Shaping a minibinder against an Ekhidna EF hand

The most distinctive residue of this site is a phenylalanine on a target loop, beside a helical surface of mixed hydrophobic and charged side chains. The target is an EF-hand protein from Ekhidna, and the binder is a helical miniprotein of 63 residues. All structures and binding effects here are computed, not measured in a laboratory.

Target: MSAEFQRKKLGYFFRILDLNSNSSLQMDDFTEMVEKVRVTMGYDPGDKGHQRITDKAVRLFNSLVDDIKPFSFNQVTEDEWVDFFLKKVILSKDEDILDEYKELIFNFMFDFFDQNRDGYISKKEYEDFYEIFGINKEYCDKAYHLLDKSQSGKLSRYDLMGAVEDFFAASDTTLPGNWIFGNWESEPHAVL

Starting binder: MSRDELYLEFYREVFRDYYRENGLDPAEAESADYYEMFEALADYSYDNPEKFDEMYRRLRERL

The predicted pose of the binder on its target:
Amino acid sequence: MSAEFQRKKLGYFFRILDLNSNSSLQMDDFTEMVEKVRVTMGYDPGDKGHQRITDKAVRLFNSLVDDIKPFSFNQVTEDEWVDFFLKKVILSKDEDILDEYKELIFNFMFDFFDQNRDGYISKKEYEDFYEIFGINKEYCDKAYHLLDKSQSGKLSRYDLMGAVEDFFAASDTTLPGNWIFGNWESEPHAVL
Amino acid sequence: MSRDELYLEFYREVFRDYYRENGLDPAEAESADYYEMFEALADYSYDNPEKFDEMYRRLRERL
């Protein structure tokens, strides 16, 4: 089995988070992502919603820095990112670390949509997710339907966390979870 | 102390230095929310890489 597929997916996700496309994940990428979520959700600056999504972003960033131990605090490189996840999470088959990052990613990228706390994400909320993170919307409908294993018309917390796990760890190119963040073979942001 | 508590302490420590260096009251750094602090620290670390990395190294010794 080759790790090339997992490496390519990890690089793709790094580039989703690297909003200014400078090949470096920095604190300002997270503050910009928080601002996009805040505006989309209609939160006022400093209110409970804004504070909650900021807390989730900071916790993810803290975990990345603590685990990756970048050479410079505010400059996680794509190589450092890929080497960490590939070596320490995927190839080591460390289920505890993988479970931790599934929670951190879900809490940062999805949990704020579930305002009524019923454990589901609607089609519209999944579309908003693509727009917030700059993912090509062409694949949004396909991904939503593939991830909805029960064909209930909405995605559960379990559907999404399972998809995150498959995206990061699976070598099987046929799994629906590979599509949770759109077409991993594409560039996530427009190149201008 | 948890990882996130140690990182918060680190952010507050650096943020107080930021206030002091800009002629602001360091005591007011304690009341800033995460977004205000996190955004300011992004700029501070870019402008003061050696100082910020030294404090980061001390944080790593505690973890």
């Amino acid at each position: 089995m080759s790790a090339e597929f997992q490496r390519k997916k990890l690089g793709y996700f790094f580039r989703i988070l690297d909003l200014n496309s400078n090949s470096s994940l920095q604190m300002d990428d997270f503050t910009e992502m928080v601002e996009k979520v805040r505006v989309t959700m209609g939160y006022d600056p400093g209110d409970k919603g804004h504070q909650r999504i900021t807390d989730k972003a900071v916790r993810l960033f803290n975990s990345l820095v603590d685990d990756i131990k970048p050479f410079s605090f505010n400059q996680v490189t794509e190589d450092e990112w890929v080497d960490f996840f590939l070596k320490k999470v995927i190839l080591s088959k460390d289920e505890d670390i993988l479970d931790e990052y599934k929670e951190l990613i879900f809490n940062f990228m999805f949990d704020f949509f579930d305002q009524n706390r019923d454990g589901y994400i609607s089609k519209k909320e999944y579309e908003d997710f693509y727009e917030i993170f700059g993912i090509n919307k062409e694949y949004c409908d396909k991904a939503y339907h593939l991830l909805d294993k029960s064909q209930s018309g909405k995605l559960s917390r379990y559907d999404l966390m399972g998809a995150v796990e498959d995206f990061f760890a699976a070598s099987d190119t046929t799994l629906p979870g590979n599509w949770i963040f759109g077409n991993w073979e594409s560039e996530p942001h427009a190149v201008l | 102390m948890s990882r996130d508590e140690l990182y918060l302490e680190f952010y507050r420590e650096v943020f107080r230095d930021y206030y002091r260096e800009n002629g602001l009251d360091p005591a007011e750094a304690e009341s800033a929310d995460y977004y205000e602090m996190f955004e300011a620290l992004a700029d501070y670390s870019y402008d003061n890489p050696e100082k910020f990395d030294e404090m980061y190294r001390r944080l790593r010794e505690r973890l």

That phenylalanine is target F73, and binder F10, Y11, F52 and Y56 gather around it. The binder's first helix runs past target R59, N62 and D66, while its third sets F38 against target M27, T31, V58 and F61. Each mutant is compared with the template, the best design so far, which is initially the starting binder.

We begin with R3W/R60S. Binder R3, in the first helix, lies against target S63 and D66 and pairs with E100, while binder R60, in the fourth, rests on target K69. From what the model says, these swaps likely diminish binding greatly. No reliable pose emerges. Losing a positive charge beside an acidic patch is a plausible cause, but the swaps cannot be separated.

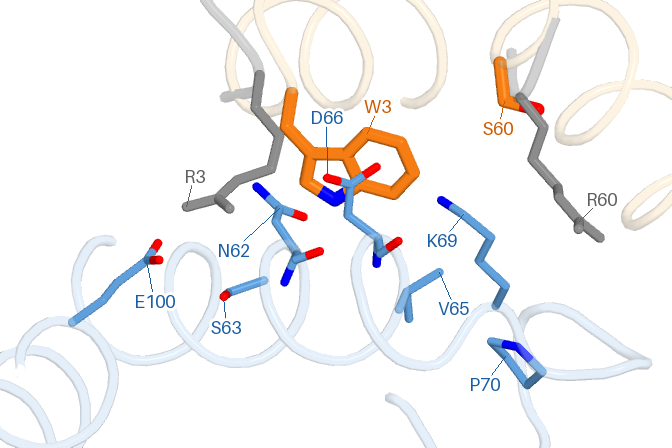
R3W/R60S overlaid on the template's pose near target D66, K69 and E100, with old side chains gray, new ones orange and target residues blue. In every panel, a dashed line is a polar contact in that particular model; some don't hold up in repeat predictions, and the text doesn't count them.

D4E lengthens a first-helix aspartate that forms a salt bridge with target R59 and a hydrogen bond with N62. Set against the template, its predicted binding is far inferior. The model cannot place it with confidence. Since the charge is unchanged, the reach of the carboxylate probably matters.

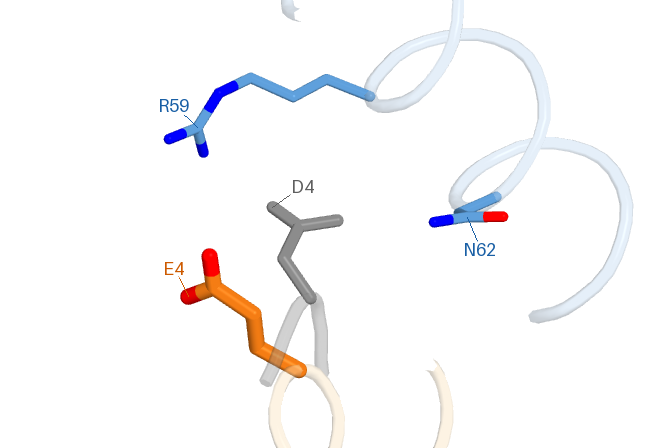
D4E beside target R59 and N62.

In Y34A/D53K, the binder gives up a third-helix tyrosine that grazes target T54 and D55, and a fourth-helix aspartate hydrogen-bonded to target S72. The computed call is weakened binding. A34 only brushes T54, and K53 leans on target F73 without the S72 bond. Lysine cannot accept a hydrogen bond as aspartate does, though the missing ring could also be responsible.

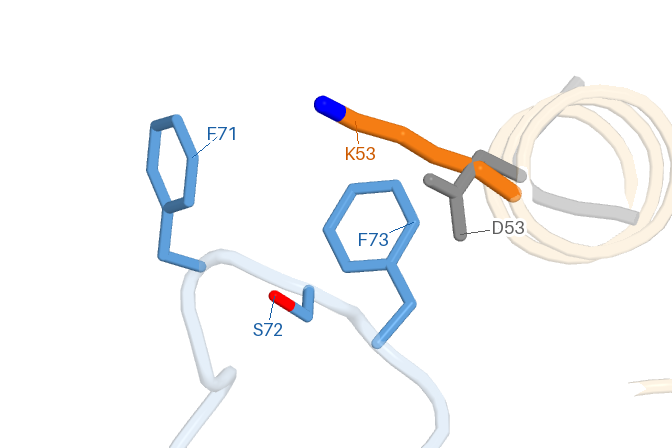
D53K by target F71, S72 and F73.

D4Y puts an aromatic ring in place of the carboxylate that engages target R59 and N62. This mutant should bind much less avidly than the template, and it has no dependable pose. Tyrosine is uncharged and bulky, so this too suggests a need for a short acid.

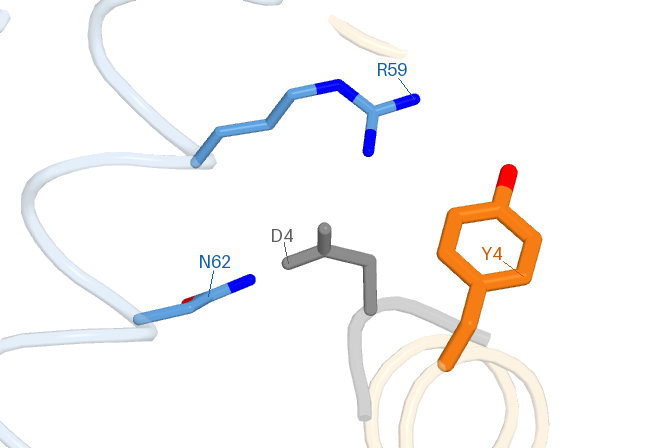
D4Y beside target R59 and N62.

R60Y changes only the binder arginine resting on target K69. The model suggests that it diminishes binding. Y60 still lies against K69, and binder R3 even gains a salt bridge to target D67, so the contacts do not explain the decline.

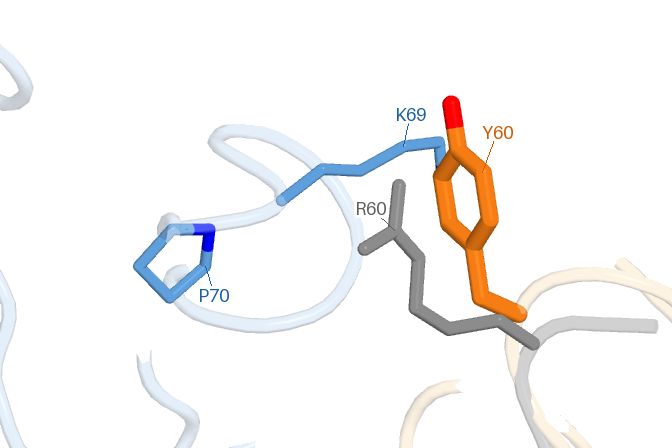
R60Y near target K69 and P70.

F52M/Y56E alters the fourth helix, where both rings touch target F73, and Y56 also meets V65 and hydrogen-bonds to the P70 backbone. Against the template, predicted binding is far poorer. There is no trustworthy pose. The pair likely dismantles the aromatic cover over F73 and brings a charge to a hydrophobic spot, though neither swap is tested alone.

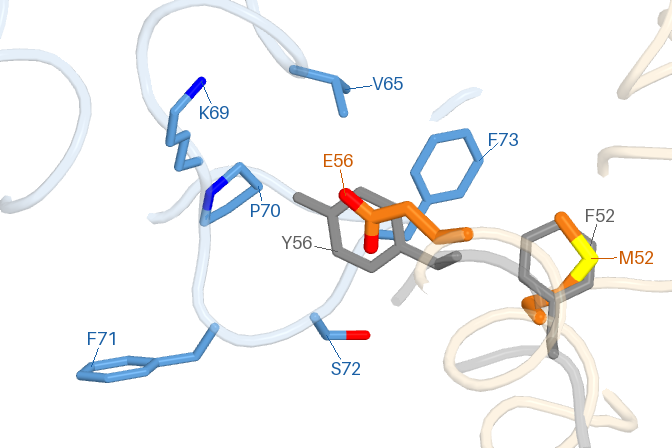
F52M/Y56E by target V65 and the loop from K69 to F73.

Y7L/Y11A takes both of these tyrosines from the first helix. Binder Y7 lies across target N62, V65 and D66 and bonds to the D66 backbone, while Y11 bonds to N62 and touches F73. The predicted call is severely weakened binding. No convincing complex forms, perhaps because smaller aliphatic groups supply neither the broad packing nor the hydroxyls.

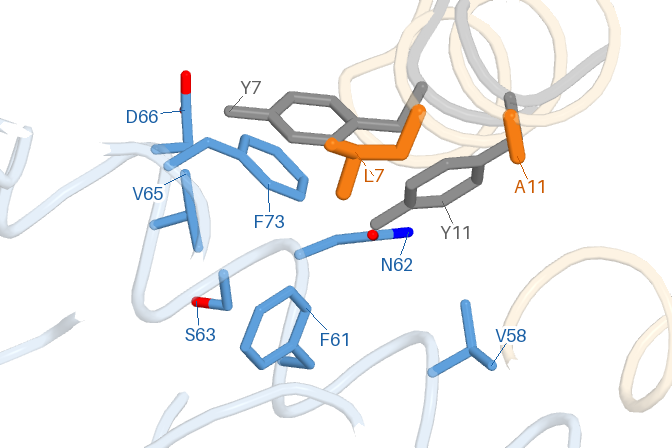
Y7L/Y11A overlaid on the template's pose near target N62, V65, D66 and F73.

Y7L/D53T again removes the ring over target N62, V65 and D66, now along with the aspartate bonded to target S72. The mutant should bind far less avidly, and its placement is again uncertain. Y7L is the common thread with the previous mutant and so a suspect, but it never appears by itself.

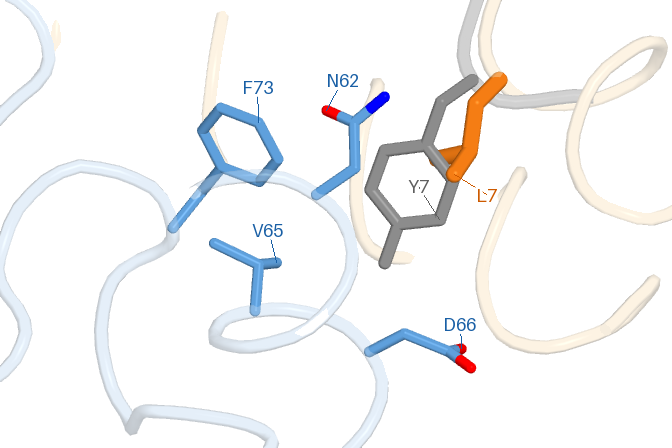
Y7L near target N62, V65, D66 and F73.

D47E lengthens a third-helix acid that has no lasting contact with the target. By the model's account, it likely enhances binding, and it becomes the template. E47 makes no lasting contact either, so the interface offers no explanation. Glutamate suits helices better than aspartate, and may steady the binder.

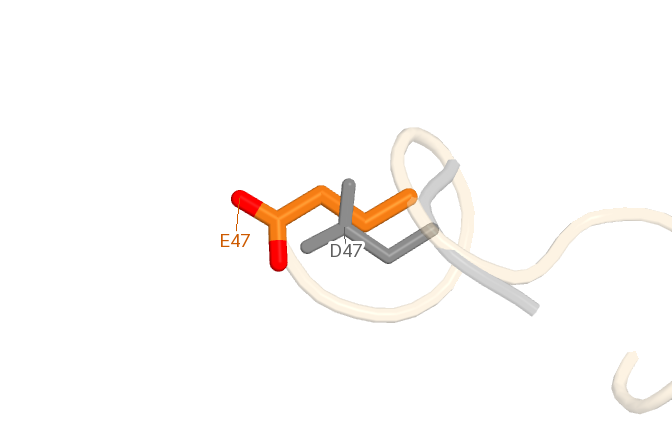
D47E, with no target residue near enough to draw.

Y46L/E54A changes a third-helix tyrosine and a fourth-helix glutamate, neither in persistent contact with the target. Set against the D47E template, its predicted binding is superior, and both swaps carry forward. L46 grazes target Q26 and N74, A54 stays clear, and binder R3 adds salt bridges to target D66 and D67. Leucine and alanine both favor helices, which may help, but the credit cannot be divided.

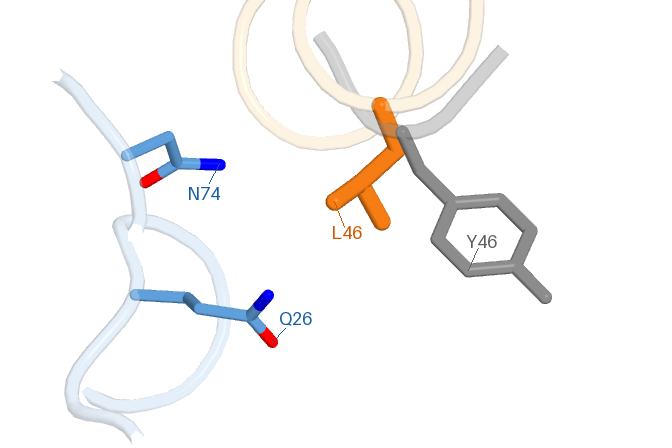
Y46L near target Q26 and N74.

D4E returns on this new template, where the aspartate still engages target R59 and N62. The computed call is much weaker binding. This time there is a pose to read: E4 keeps the R59 salt bridge but loses its packing there and its bond to N62. Elsewhere, contacts shift, with binder Y7 leaving target V65 and Y35 losing its bond to the target T31 backbone. An extra methylene seems enough to unsettle the fit.

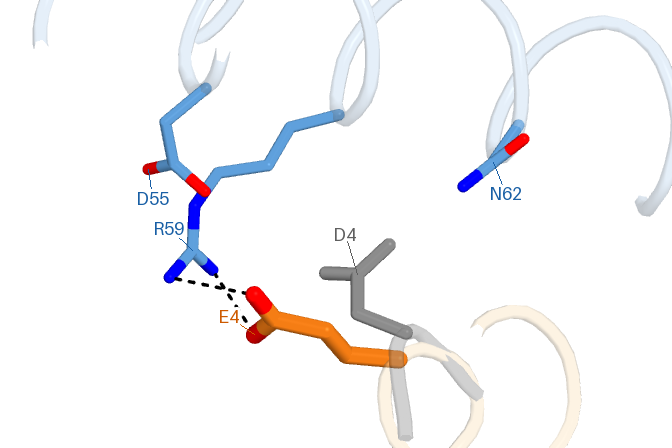
D4E among target D55, R59 and N62.

Y35F removes the hydroxyl from a third-helix ring that bonds to the target T31 backbone and sits against T31, V34, H50 and T54. The mutant should bind about as well as the template, which stays. F35 keeps that packing and adds target E35, so the ring appears to matter more than the hydroxyl. Binder R3 loses its bridges to target D66 and D67 without evident cost.

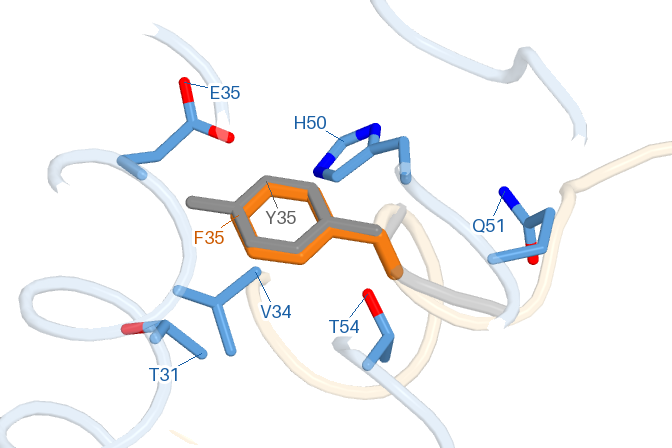
Y35F among target T31, V34, E35, H50 and T54.

L41F enlarges a third-helix leucine that only skims target M27. From what the model says, it likely diminishes binding sharply. F41 reaches both M27 and F73, but binder Y34 loses target T54, and Y56 loses the bond it makes in this template to the target V65 backbone. The ring may wedge its neighbors out of position, outweighing its own added contact.

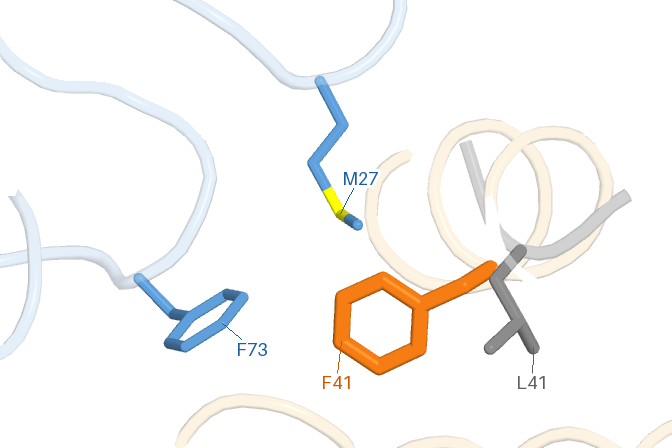
L41F by target M27 and F73.

L46N puts an amide where the binder's leucine lightly touches target Q26 and N74. Compared with the template, its predicted binding is inferior. N46 hydrogen-bonds to target D28 and N74, but binder D43 now sits close to the like-charged D28, and D4 loses its bond to target N62. That repulsion and asparagine's poor helix propensity may outweigh the new bonds.

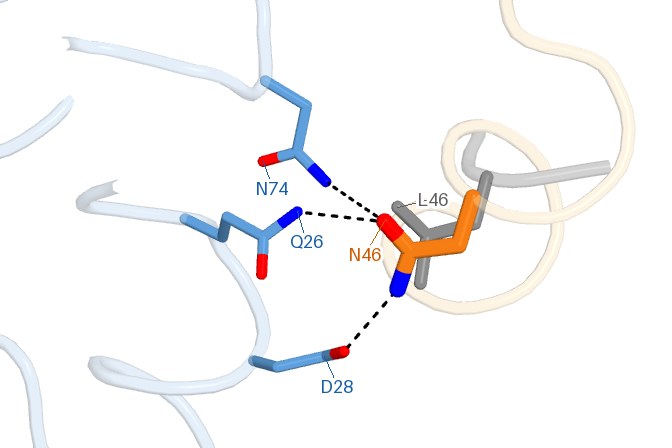
L46N near target Q26, D28 and N74.

F10L/Y35F replaces a first-helix ring lying on target F73, together with the tyrosine bonded to the target T31 backbone. The predicted call is greatly weakened binding. L10 still touches F73 and F35 keeps its packing, but binder D4 and Y56 lose their bonds to target N62 and the V65 backbone. Since Y35F alone is about neutral, F10L is the likely cause, perhaps because leucine supports the aromatic cluster less well.

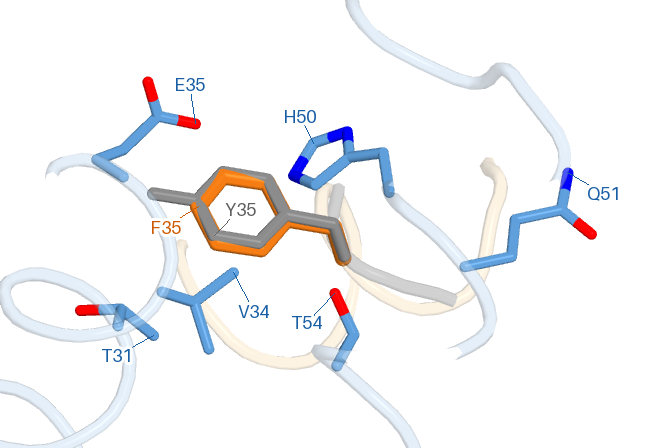
Y35F among target T31, V34, H50 and T54.

The best design overall is therefore Y46L/D47E/E54A, with a confidently modelled interface and predicted binding far better than the start.

Final binder: MSRDELYLEFYREVFRDYYRENGLDPAEAESADYYEMFEALADYSLENPEKFDAMYRRLRERL

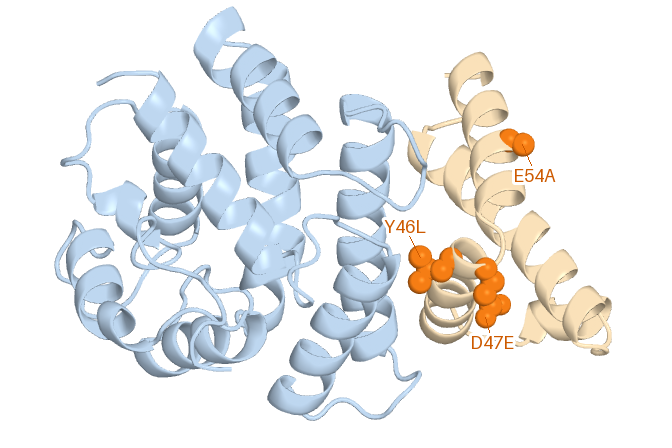
The final complex, with the target pale blue, the binder pale orange and the changed side chains as orange spheres.

For this target, the predictions favor a short acid at binder position 4, serving both target R59 and N62, and aromatic rings around target F73, most clearly F10. Paired swaps also argue, less directly, for keeping binder Y7, Y11, F52 and Y56, along with R3 by the acidic patch, Y34 by target T54 and D53 on target S72. Position 35 accepts tyrosine or phenylalanine, and arginine is preferred to tyrosine at 60. Binder F38 fills the hydrophobic patch around target M27 and F61, but is never varied.

The predicted gains come from helix-friendly residues at the edge of the interface or outside it. The predictions advise against a longer side chain at binder position 4, a bulky ring at 41, asparagine at 46, and any added contact that displaces the existing ones.